Side-chain substitutions in a nanobody against a GatB/Yqey domain protein

The target was a GatB/Yqey domain protein from the Microgenomates group.

Target sequence: MIAKTLQTKIGEAMKAHDETRTSTLRLLLSAFNYEQINKQHDLTEEEELAVIRREAKKRKEAVEMYKGAGADDRATKEEAELAILQEYLPPEMGEEELAKIIDEAFTQRKSSRIC

Starting nanobody, numbered sequentially along its chain: QVQLVESGGGLAQAGGSLRLSCAASGRTSSSYAMAWFRQPPGKEREFVAAGDWSYGEIYYADSVKGRFTISRDNAKNTVYLQMNSLKPEDTAVYYCAATELLVGVGESFYDYWGQGTQVTVSS

The predicted pose of the binder on its target:
């Protein structure tokens, strides 16, 4: 389970004084804990990967927002967090596949709005 | 090694209250995450509440949120579970658990376990 690995990895990051990694992995562990409460069972590896992908998507969206606003220092911070989360994902999905998932989510929201 | 002893269990009426205590002894550091789990009759053990007071992270199962409160008395090295508005479905053996690592919701996060204390809530 990735969640058990995070306890050790956070300890290692704290000892290394890697503040960005420590805070990023602590937020991920918190996301796992809340997901497990919601699901009411231990997370499967598939469910753990889904949480990591969701957290990574938040950072990707934040990078785009900050770059669009000219807040390059904040965008750089989000990119560093994203890179750390991506270490726990299988070889990265093609950009086309990820864009398709995002487009489907936006299409559903726009359909509701049209009504 | 850390040793955990639960106390405060017993019989309560629906709508009543109980407070469980978990005393930790042995080699205790300043940063322990502590949790409560329970095993209802004929069911698997389930998460109730957990806390890490060094980082201020506290978690509750949805079934107890708003009714149960986990707290810690560092001076006495004791963790409490205040159980208010008790329901018959809260009937279970309650276990205290601890880890020297970070707080988690799953049983696999915890290295040290108490023997459990029975809580029975009658209708």
């Amino acid at each position: 389970m990735i969640a058990k690995t995070l306890q050790t990895k956070i300890g290692e990051a704290m000892k290394a004084h890697d503040e960005t990694r420590t805070s990023t992995l602590r937020l991920l562990l918190s996301a796992f804990n809340y997901e497990q409460i919601n699901k009411q069972h231990d997370l499967t590896e598939e469910e753990e990967l889904a949480v990591i992908r969701r957290e990574a998507k938040k950072r990707k969206e934040a990078v785009e927002m900050y770059k669009g606003a000219g807040a390059d220092d904040r965008a750089t911070k989000e990119e560093a967090e994203l890179a750390i989360l991506q270490e726990y994902l299988p070889p990265e999905m093609g950009e086309e596949e990820l864009a398709k998932i995002i487009d489907e989510a936006f299409t559903q929201r726009k359909s509701s709005r049209i009504c | 090694q850390v040793q955990l002893v639960e106390s405060g269990g017993g019989l309560a009426q629906a709508g009543g209250s109980l407070r469980l205590s978990c005393a930790a002894s042995g080699r205790t550091s300043s940063s322990y995450a502590m949790a409560w789990f329970r095993q209802p009759p004929g069911k698997e053990r389930e998460f109730v509440a957990a806390g890490d007071w060094s980082y201020g992270e506290i978690y509750y199962a949805d079934s107890v949120k708003g009714r149960f409160t986990i707290s810690r008395d560092n001076a006495k090295n004791t963790v409490y579970l205040q159980m208010n508005s008790l329901k018959p479905e809260d009937t279970a053996v309650y276990y205290c658990a601890a880890t020297e690592l970070l707080v988690g919701v799953g049983e696999s996060f915890y290295d040290y376990w108490g023997q459990g204390t029975q809580v029975t809530v009658s209708s």

All structures and effects on binding described here were computed, and none was measured in a laboratory.

The first design changed the nanobody's Glu57 to Asp and Val103 to Gln, and was thought to leave it far less able to bind the target. In the starting template, Glu57 of CDR2 formed a salt bridge with the target's Arg26, and the backbone of Val103 in CDR3 hydrogen-bonded to the target's Asn33. The variant had no reliable pose. Aspartate keeps the charge but is one carbon shorter, so it may have struggled to reach the arginine.

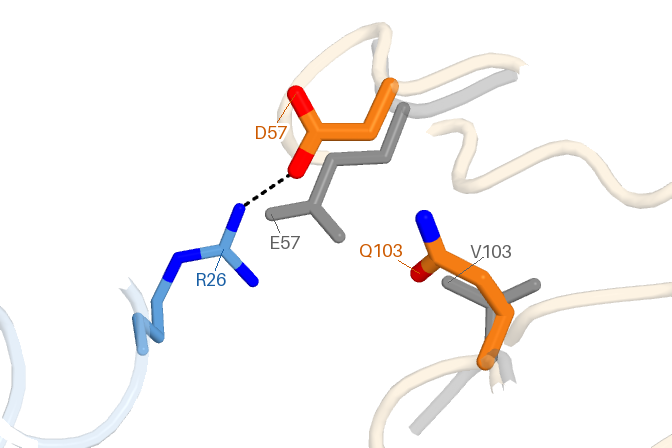
Glu57 to Asp and Val103 to Gln are shown with target Arg26, with old side chains in gray, new ones in orange and target residues in blue. Throughout, dashed lines are the polar contacts of just the one model drawn; some don't hold up in repeat predictions, and the text doesn't count them.

In silico, the affinity of the design with Val103 to Ile and Phe109 to Tyr declined relative to the template. Phe109, in CDR3, had rested against the target's Ala3, Gln7 and Leu29. A hydroxyl might be awkward on that partly nonpolar patch, but the complex was too uncertain to implicate either substitution.

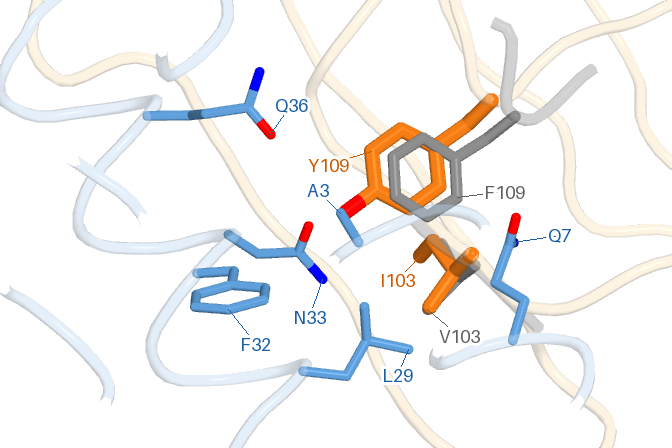
Val103 to Ile and Phe109 to Tyr are shown with target Ala3, Gln7, Leu29 and Asn33.

With Tyr55 to Lys and Leu102 to Phe, predicted binding stayed about the same. Lysine lay against the target's Arg26, as the CDR2 tyrosine had. In CDR3, phenylalanine kept leucine's backbone hydrogen bond to the target's Gln7 and its contact with Ile10, but gave up Leu29 while adding packing against Gln7, Met14 and Arg26. The changes may have been individually neutral or may have offset each other, and the template was retained.

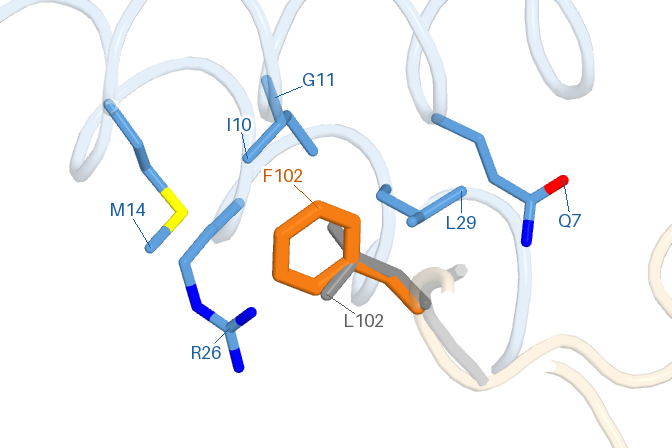
Leu102 to Phe is shown with target Gln7, Ile10, Met14, Arg26 and Leu29.

The next design combined Tyr59 to Asp, Thr99 to Asp, Leu101 to Glu and Val103 to Ala, and was expected to bind much more weakly. Tyr59 of CDR2 had hydrogen-bonded to the target's Ser30 and covered Asn33, Tyr34 and Ile37 along one helix. In CDR3, Leu101 had leaned on the target's Gln7, which Thr99 only grazed. No dependable pose emerged, perhaps because three carboxylates, which are costly to strip of water, arrived as packing surface was removed.

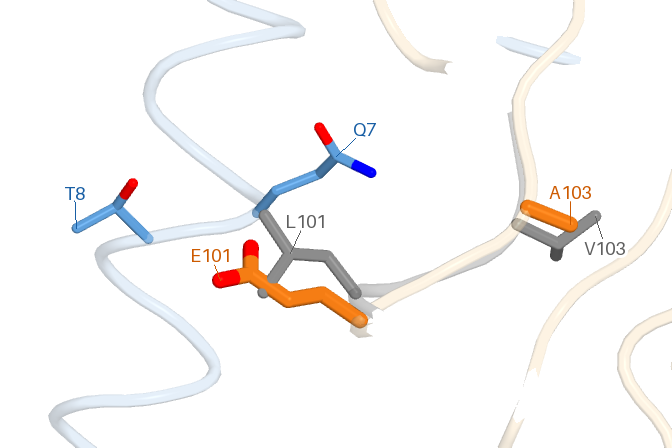
Leu101 to Glu and Val103 to Ala are shown with target Gln7 and Thr8, the variant laid onto the template's pose.

For Gly104 to Arg with Val105 to Leu, computed affinity fell sharply. In CDR3, Gly104 had only brushed the target's Asn33, whereas Val105 bonded to it through the backbone and fitted against Asn33, Gln36 and Ile37. The variant could not be placed with confidence. Glycine permits backbone angles that other residues resist, so its loss may have distorted the loop.

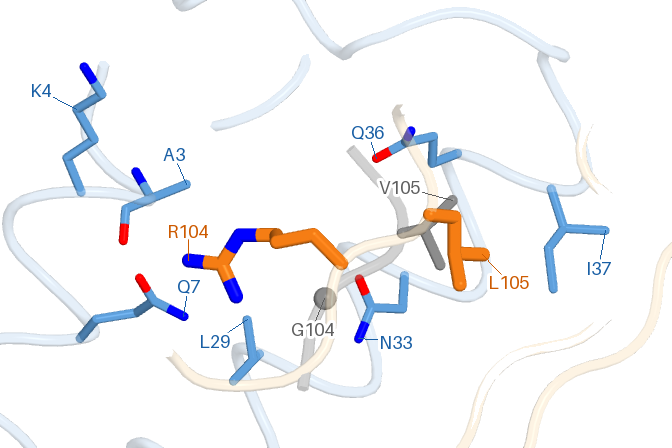
Gly104 to Arg and Val105 to Leu are shown with target Asn33, Gln36 and Ile37.

With Tyr55 to Trp and Gly106 to Ser, predicted binding went up. The larger ring stayed against the target's Arg26 and also reached Met14. In CDR3, where glycine had skimmed the target's Gln36 and Asp42, serine hydrogen-bonded to Asp42, a loop residue. The nanobody's Tyr59 also gained a hydrogen bond to the target's Asn33. Both the broader ring and the hydroxyl facing a carboxylate plausibly helped, and this design became the template.

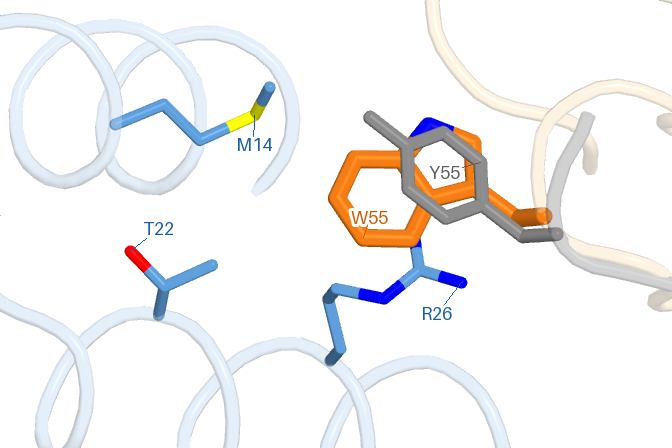
Tyr55 to Trp is shown with target Met14, Thr22 and Arg26.

Changing Tyr59 to Gln and Gly104 to Arg was thought to leave the nanobody much less able to bind. No trustworthy pose was found. Glutamine can form hydrogen bonds but lacks the flat face that tyrosine laid over the target's Asn33, Tyr34 and Ile37. The arginine, present in an earlier setback, was equally suspect.

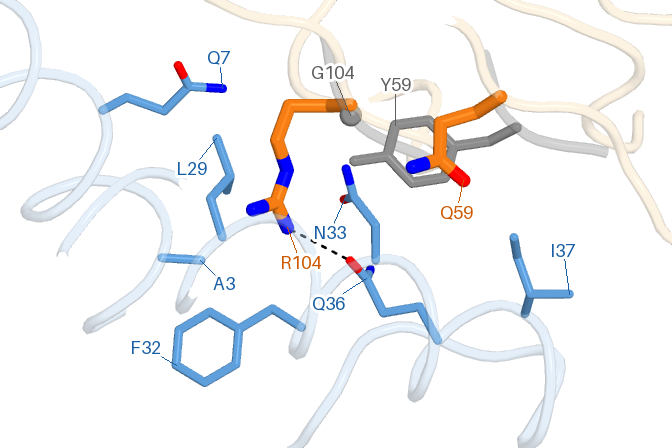
Tyr59 to Gln and Gly104 to Arg are shown with target Asn33, Gln36 and Ile37.

In silico, a design carrying Glu57 to Asp, Tyr59 to Ser, Leu101 to Tyr and Leu102 to Ile fell far below the template in affinity. The substitutions disturbed the nanobody's partners for the target's Arg26, for the helix from Ser30 to Ile37, and for Gln7, Ile10 and Leu29. With so many supports altered and no credible pose, the loss could not be apportioned.

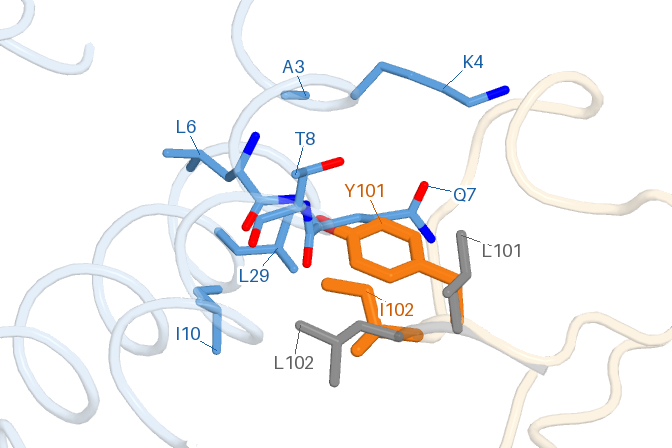
Leu101 to Tyr and Leu102 to Ile are shown with target Gln7, Ile10 and Leu29, the variant laid onto the template's pose.

With Tyr59 to Trp and Phe109 to Trp, modelled binding dropped steeply. Trp59 covered the target's Ser30, Asn33, Tyr34 and Ile37 but lacked tyrosine's hydrogen bonds to Ser30 and Asn33. Trp109 met the target's Ala3, Lys4, Gln7 and Leu29, just as phenylalanine had. Other contacts were gained, including a hydrogen bond from the nanobody's Glu57 to the target's Ser30, so the contacts did not readily explain so large a decline.

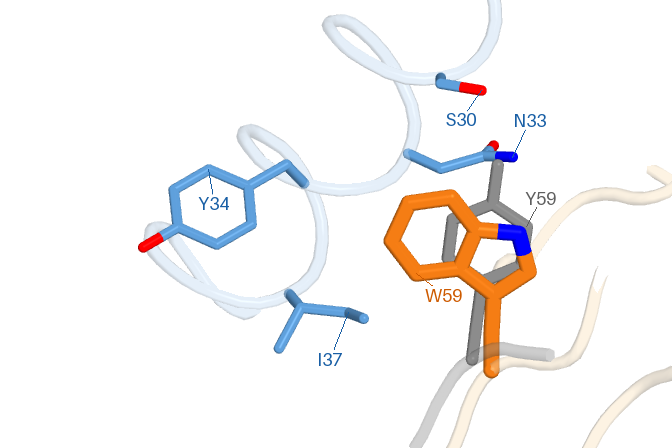
Tyr59 to Trp is shown with target Ser30, Asn33, Tyr34 and Ile37.

The variant with Tyr59 to Arg and Leu102 to Tyr was expected to be a far weaker binder. Its position on the target was unresolved. A flexible, charged chain may have been a poor replacement for the ring over the target's Tyr34 and Ile37, and a hydroxyl may have been unwelcome near Ile10 and Leu29.

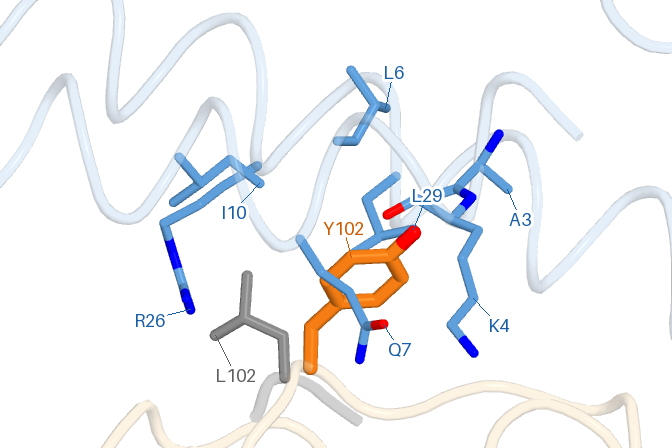
Leu102 to Tyr is shown with target Gln7, Ile10 and Leu29, the variant laid onto the template's pose.

For Thr99 to Ile with Phe109 to Trp, computed affinity improved over the template. Isoleucine lightly touched the target's Lys4 and Gln7, where threonine had no stable contact. Trp109 preserved the packing against the target's Ala3, Lys4, Gln7 and Leu29 and added a backbone hydrogen bond to Lys4. The nanobody's Val103 regained its backbone bond to the target's Asn33, although Tyr59 lost its bond there and Leu101 and Leu102 each lost an interaction with Gln7. Trp109 had also appeared in a much poorer design, so its value seemed to depend on the accompanying residues. Both substitutions were carried forward.

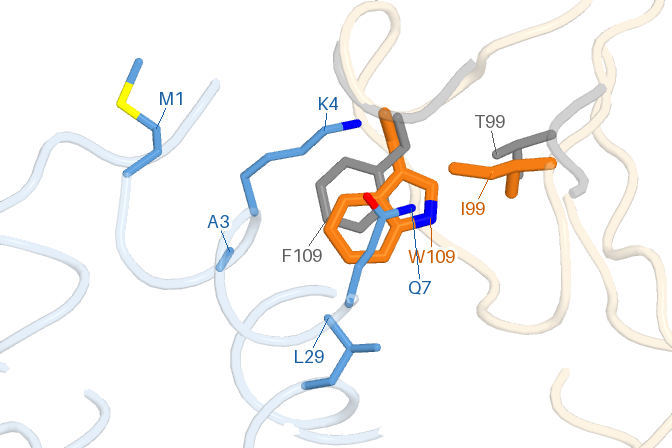
Thr99 to Ile and Phe109 to Trp are shown with target Ala3, Lys4, Gln7 and Leu29.

With Tyr59 to Arg, Ile99 to Met, Leu102 to Asn and Ser106 to Gln, predicted binding went down heavily. No pose was convincing. Besides removing the ring at 59, the design replaced the leucine beside the target's Ile10 and Leu29 with a polar amide and lengthened the partner of Asp42, and any of these could have contributed.

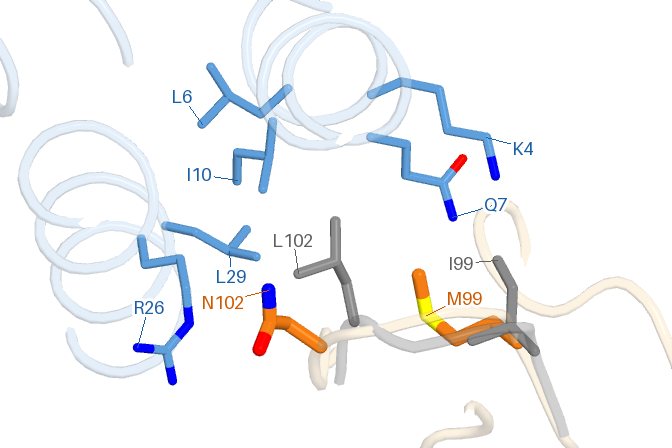
Ile99 to Met and Leu102 to Asn are shown with target Lys4, Gln7, Ile10 and Leu29, the variant laid onto the template's pose.

Changing Ile58 to Leu and Val105 to Ser was thought to weaken binding greatly. Position 58 in CDR2 remained in only glancing contact with the target's Tyr34. Serine hydrogen-bonded to the target's Gln36 and, through the backbone, to Asn33, but of valine's packing against Asn33, Gln36 and Ile37 it kept only the last. The nanobody's Trp109 also stopped packing against the target's Lys4. The new polar bonds may have been poor compensation for valine's close nonpolar fit.

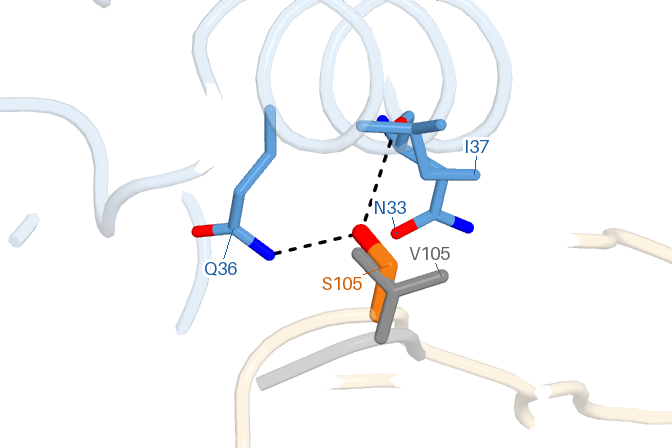
Val105 to Ser is shown with target Asn33, Gln36 and Ile37.

In silico, the affinity of the variant with Glu57 to Thr and Leu102 to Ile declined severely. It had no well-defined pose. Threonine could not form the salt bridge with the target's Arg26, and isoleucine, which branches nearer the backbone than leucine, may have fitted less well against Gln7, Ile10 and Leu29.

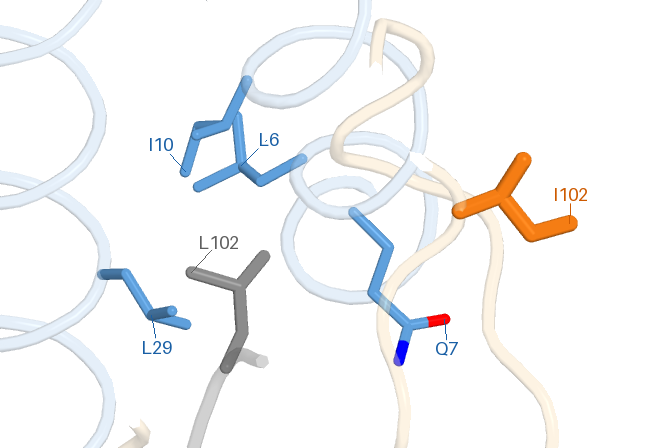
Leu102 to Ile is shown with target Gln7, Ile10 and Leu29, the variant laid onto the template's pose.

With Leu102 to Phe and Val103 to Ile, modelled binding fell a long way. Phenylalanine again traded the target's Leu29 for Met14, and made a backbone bond to Gln7. Ile103 retained the backbone bond to the target's Asn33, while Trp109 lost its bond to Lys4. These modest shifts hardly accounted for the result. Phe102 had been tolerated earlier and Ile103 had already accompanied a decline, which cast some suspicion on the isoleucine.

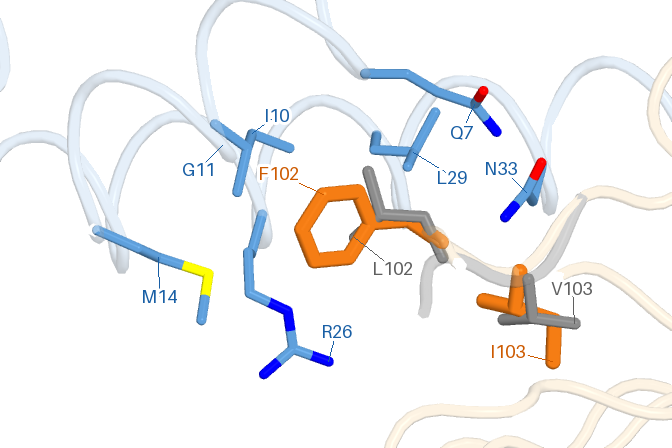
Leu102 to Phe and Val103 to Ile are shown with target Gln7, Ile10, Met14, Leu29 and Asn33.

The design combining Tyr59 to Trp, Leu101 to Tyr, Leu102 to Met and Asp111 to Glu was expected to bind better than the template. Leu101 had contacted only the target's Met14, but tyrosine spread over Gln7, Ile10, Gly11 and Met14 and made a backbone hydrogen bond to Arg26. Met102 kept the target's Gln7 and Leu29 and exchanged Ile10 for Lys4. In CDR3, Asp111 had made no lasting contact, whereas the longer glutamate formed a salt bridge with the target's Lys4 and a hydrogen bond to Gln7. Trp59 covered the same helical patch as tyrosine, without the bond to the target's Ser30.

Elsewhere, the nanobody's Asp52 gained a salt bridge with the target's Arg26, while a few packing contacts came and went, including the loss of that between framework Phe47 and the target's Ile37. Trp59 and Tyr101 had each appeared in much weaker designs, so the gain was best assigned to the combination, which became the template.

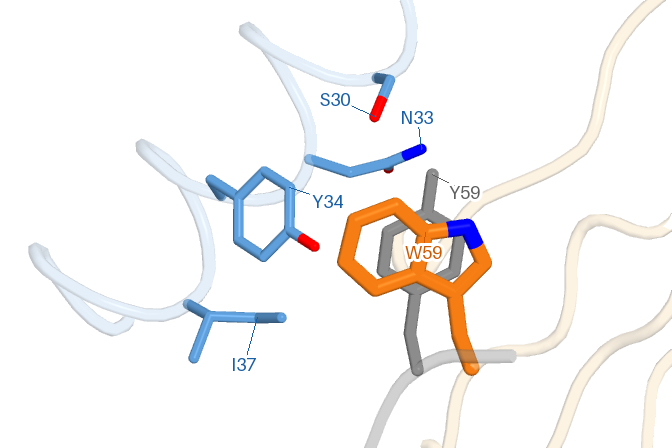
Tyr59 to Trp is shown with target Ser30, Asn33, Tyr34 and Ile37.

For Tyr101 to Trp with Ser106 to Tyr, computed affinity dropped far below the template's. Trp101 kept the target's Ile10, Gly11 and Met14 but lost Gln7 and the backbone bond to Arg26. Tyr106 lay against the target's Phe32, Gln36, Asp42 and Leu43 without serine's hydrogen bond to Asp42, and the nanobody's Glu111 lost its bond to the target's Gln7. The added bulk apparently did not make up for the lost polar contacts.

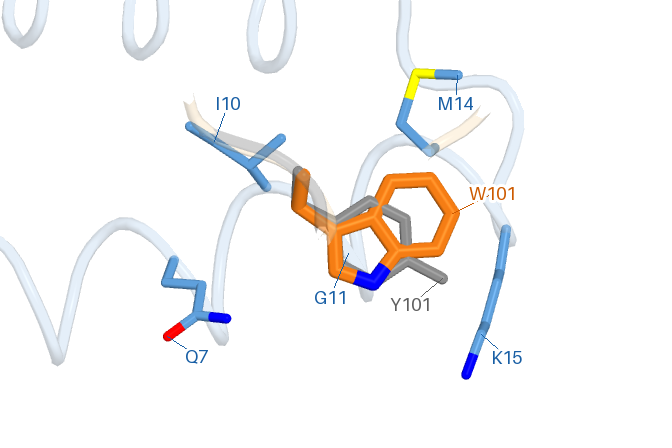
Tyr101 to Trp is shown with target Gln7, Ile10, Gly11 and Met14.

With Trp55 to Arg and Tyr101 to Gln, predicted binding went down. Tryptophan had covered the target's Thr22, Ser23 and Arg26. Arginine retained only Arg26, bringing like charges together, and the salt bridges from the nanobody's Asp52 and Glu57 disappeared. Gln101 merely skimmed the surface that tyrosine had covered. Repulsion may have contributed, but lysine had been tolerated at 55 in an earlier template, so the loss of both rings was also a plausible cause.

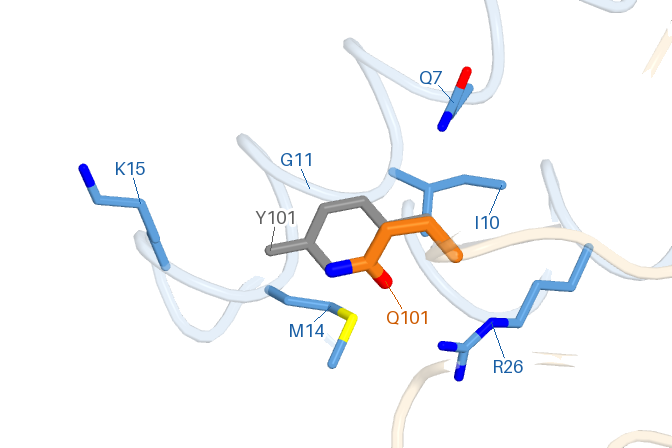
Tyr101 to Gln is shown with target Gln7, Ile10, Gly11, Met14 and Arg26.

The best design overall therefore carried Trp55, Trp59, Ile99, Tyr101, Met102, Ser106, Trp109 and Glu111. Its interface was modelled with confidence, and its predicted binding was far better than that of the starting nanobody.

Final sequence: QVQLVESGGGLAQAGGSLRLSCAASGRTSSSYAMAWFRQPPGKEREFVAAGDWSWGEIWYADSVKGRFTISRDNAKNTVYLQMNSLKPEDTAVYYCAAIEYMVGVSESWYEYWGQGTQVTVSS

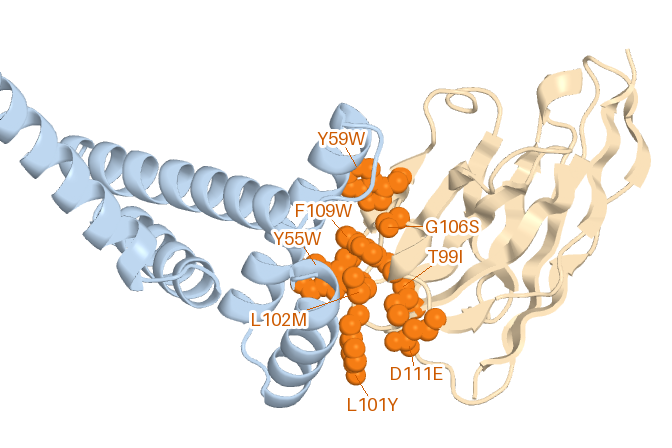
The whole final complex is shown with the target in pale blue, the nanobody in pale orange and the side chains that differ from the start as orange spheres.

Although no substitution was tested alone, the predictions favored broad packing across the target's helices, supported by well-placed polar partners. In CDR2, they favored Asp52 and Glu57 paired with the target's Arg26, tryptophan at 55 against that arginine, and an aromatic ring at 59 over the target's Ser30, Asn33, Tyr34 and Ile37. In CDR3, they favored Ile99 and Tyr101 on the helix bearing the target's Gln7, methionine or leucine at 102 and tryptophan at 109 against its Leu29, and valines at 103 and 105 with backbone bonds to its Asn33. Serine at 106 suited the target's Asp42, and glutamate at 111 reached its Lys4.

The predictions disfavored designs that shortened or neutralized the nanobody's Glu57, removed the ring at 59, put isoleucine or a polar residue at 102, altered the Val103–Gly104–Val105 stretch, or placed a large side chain at 106.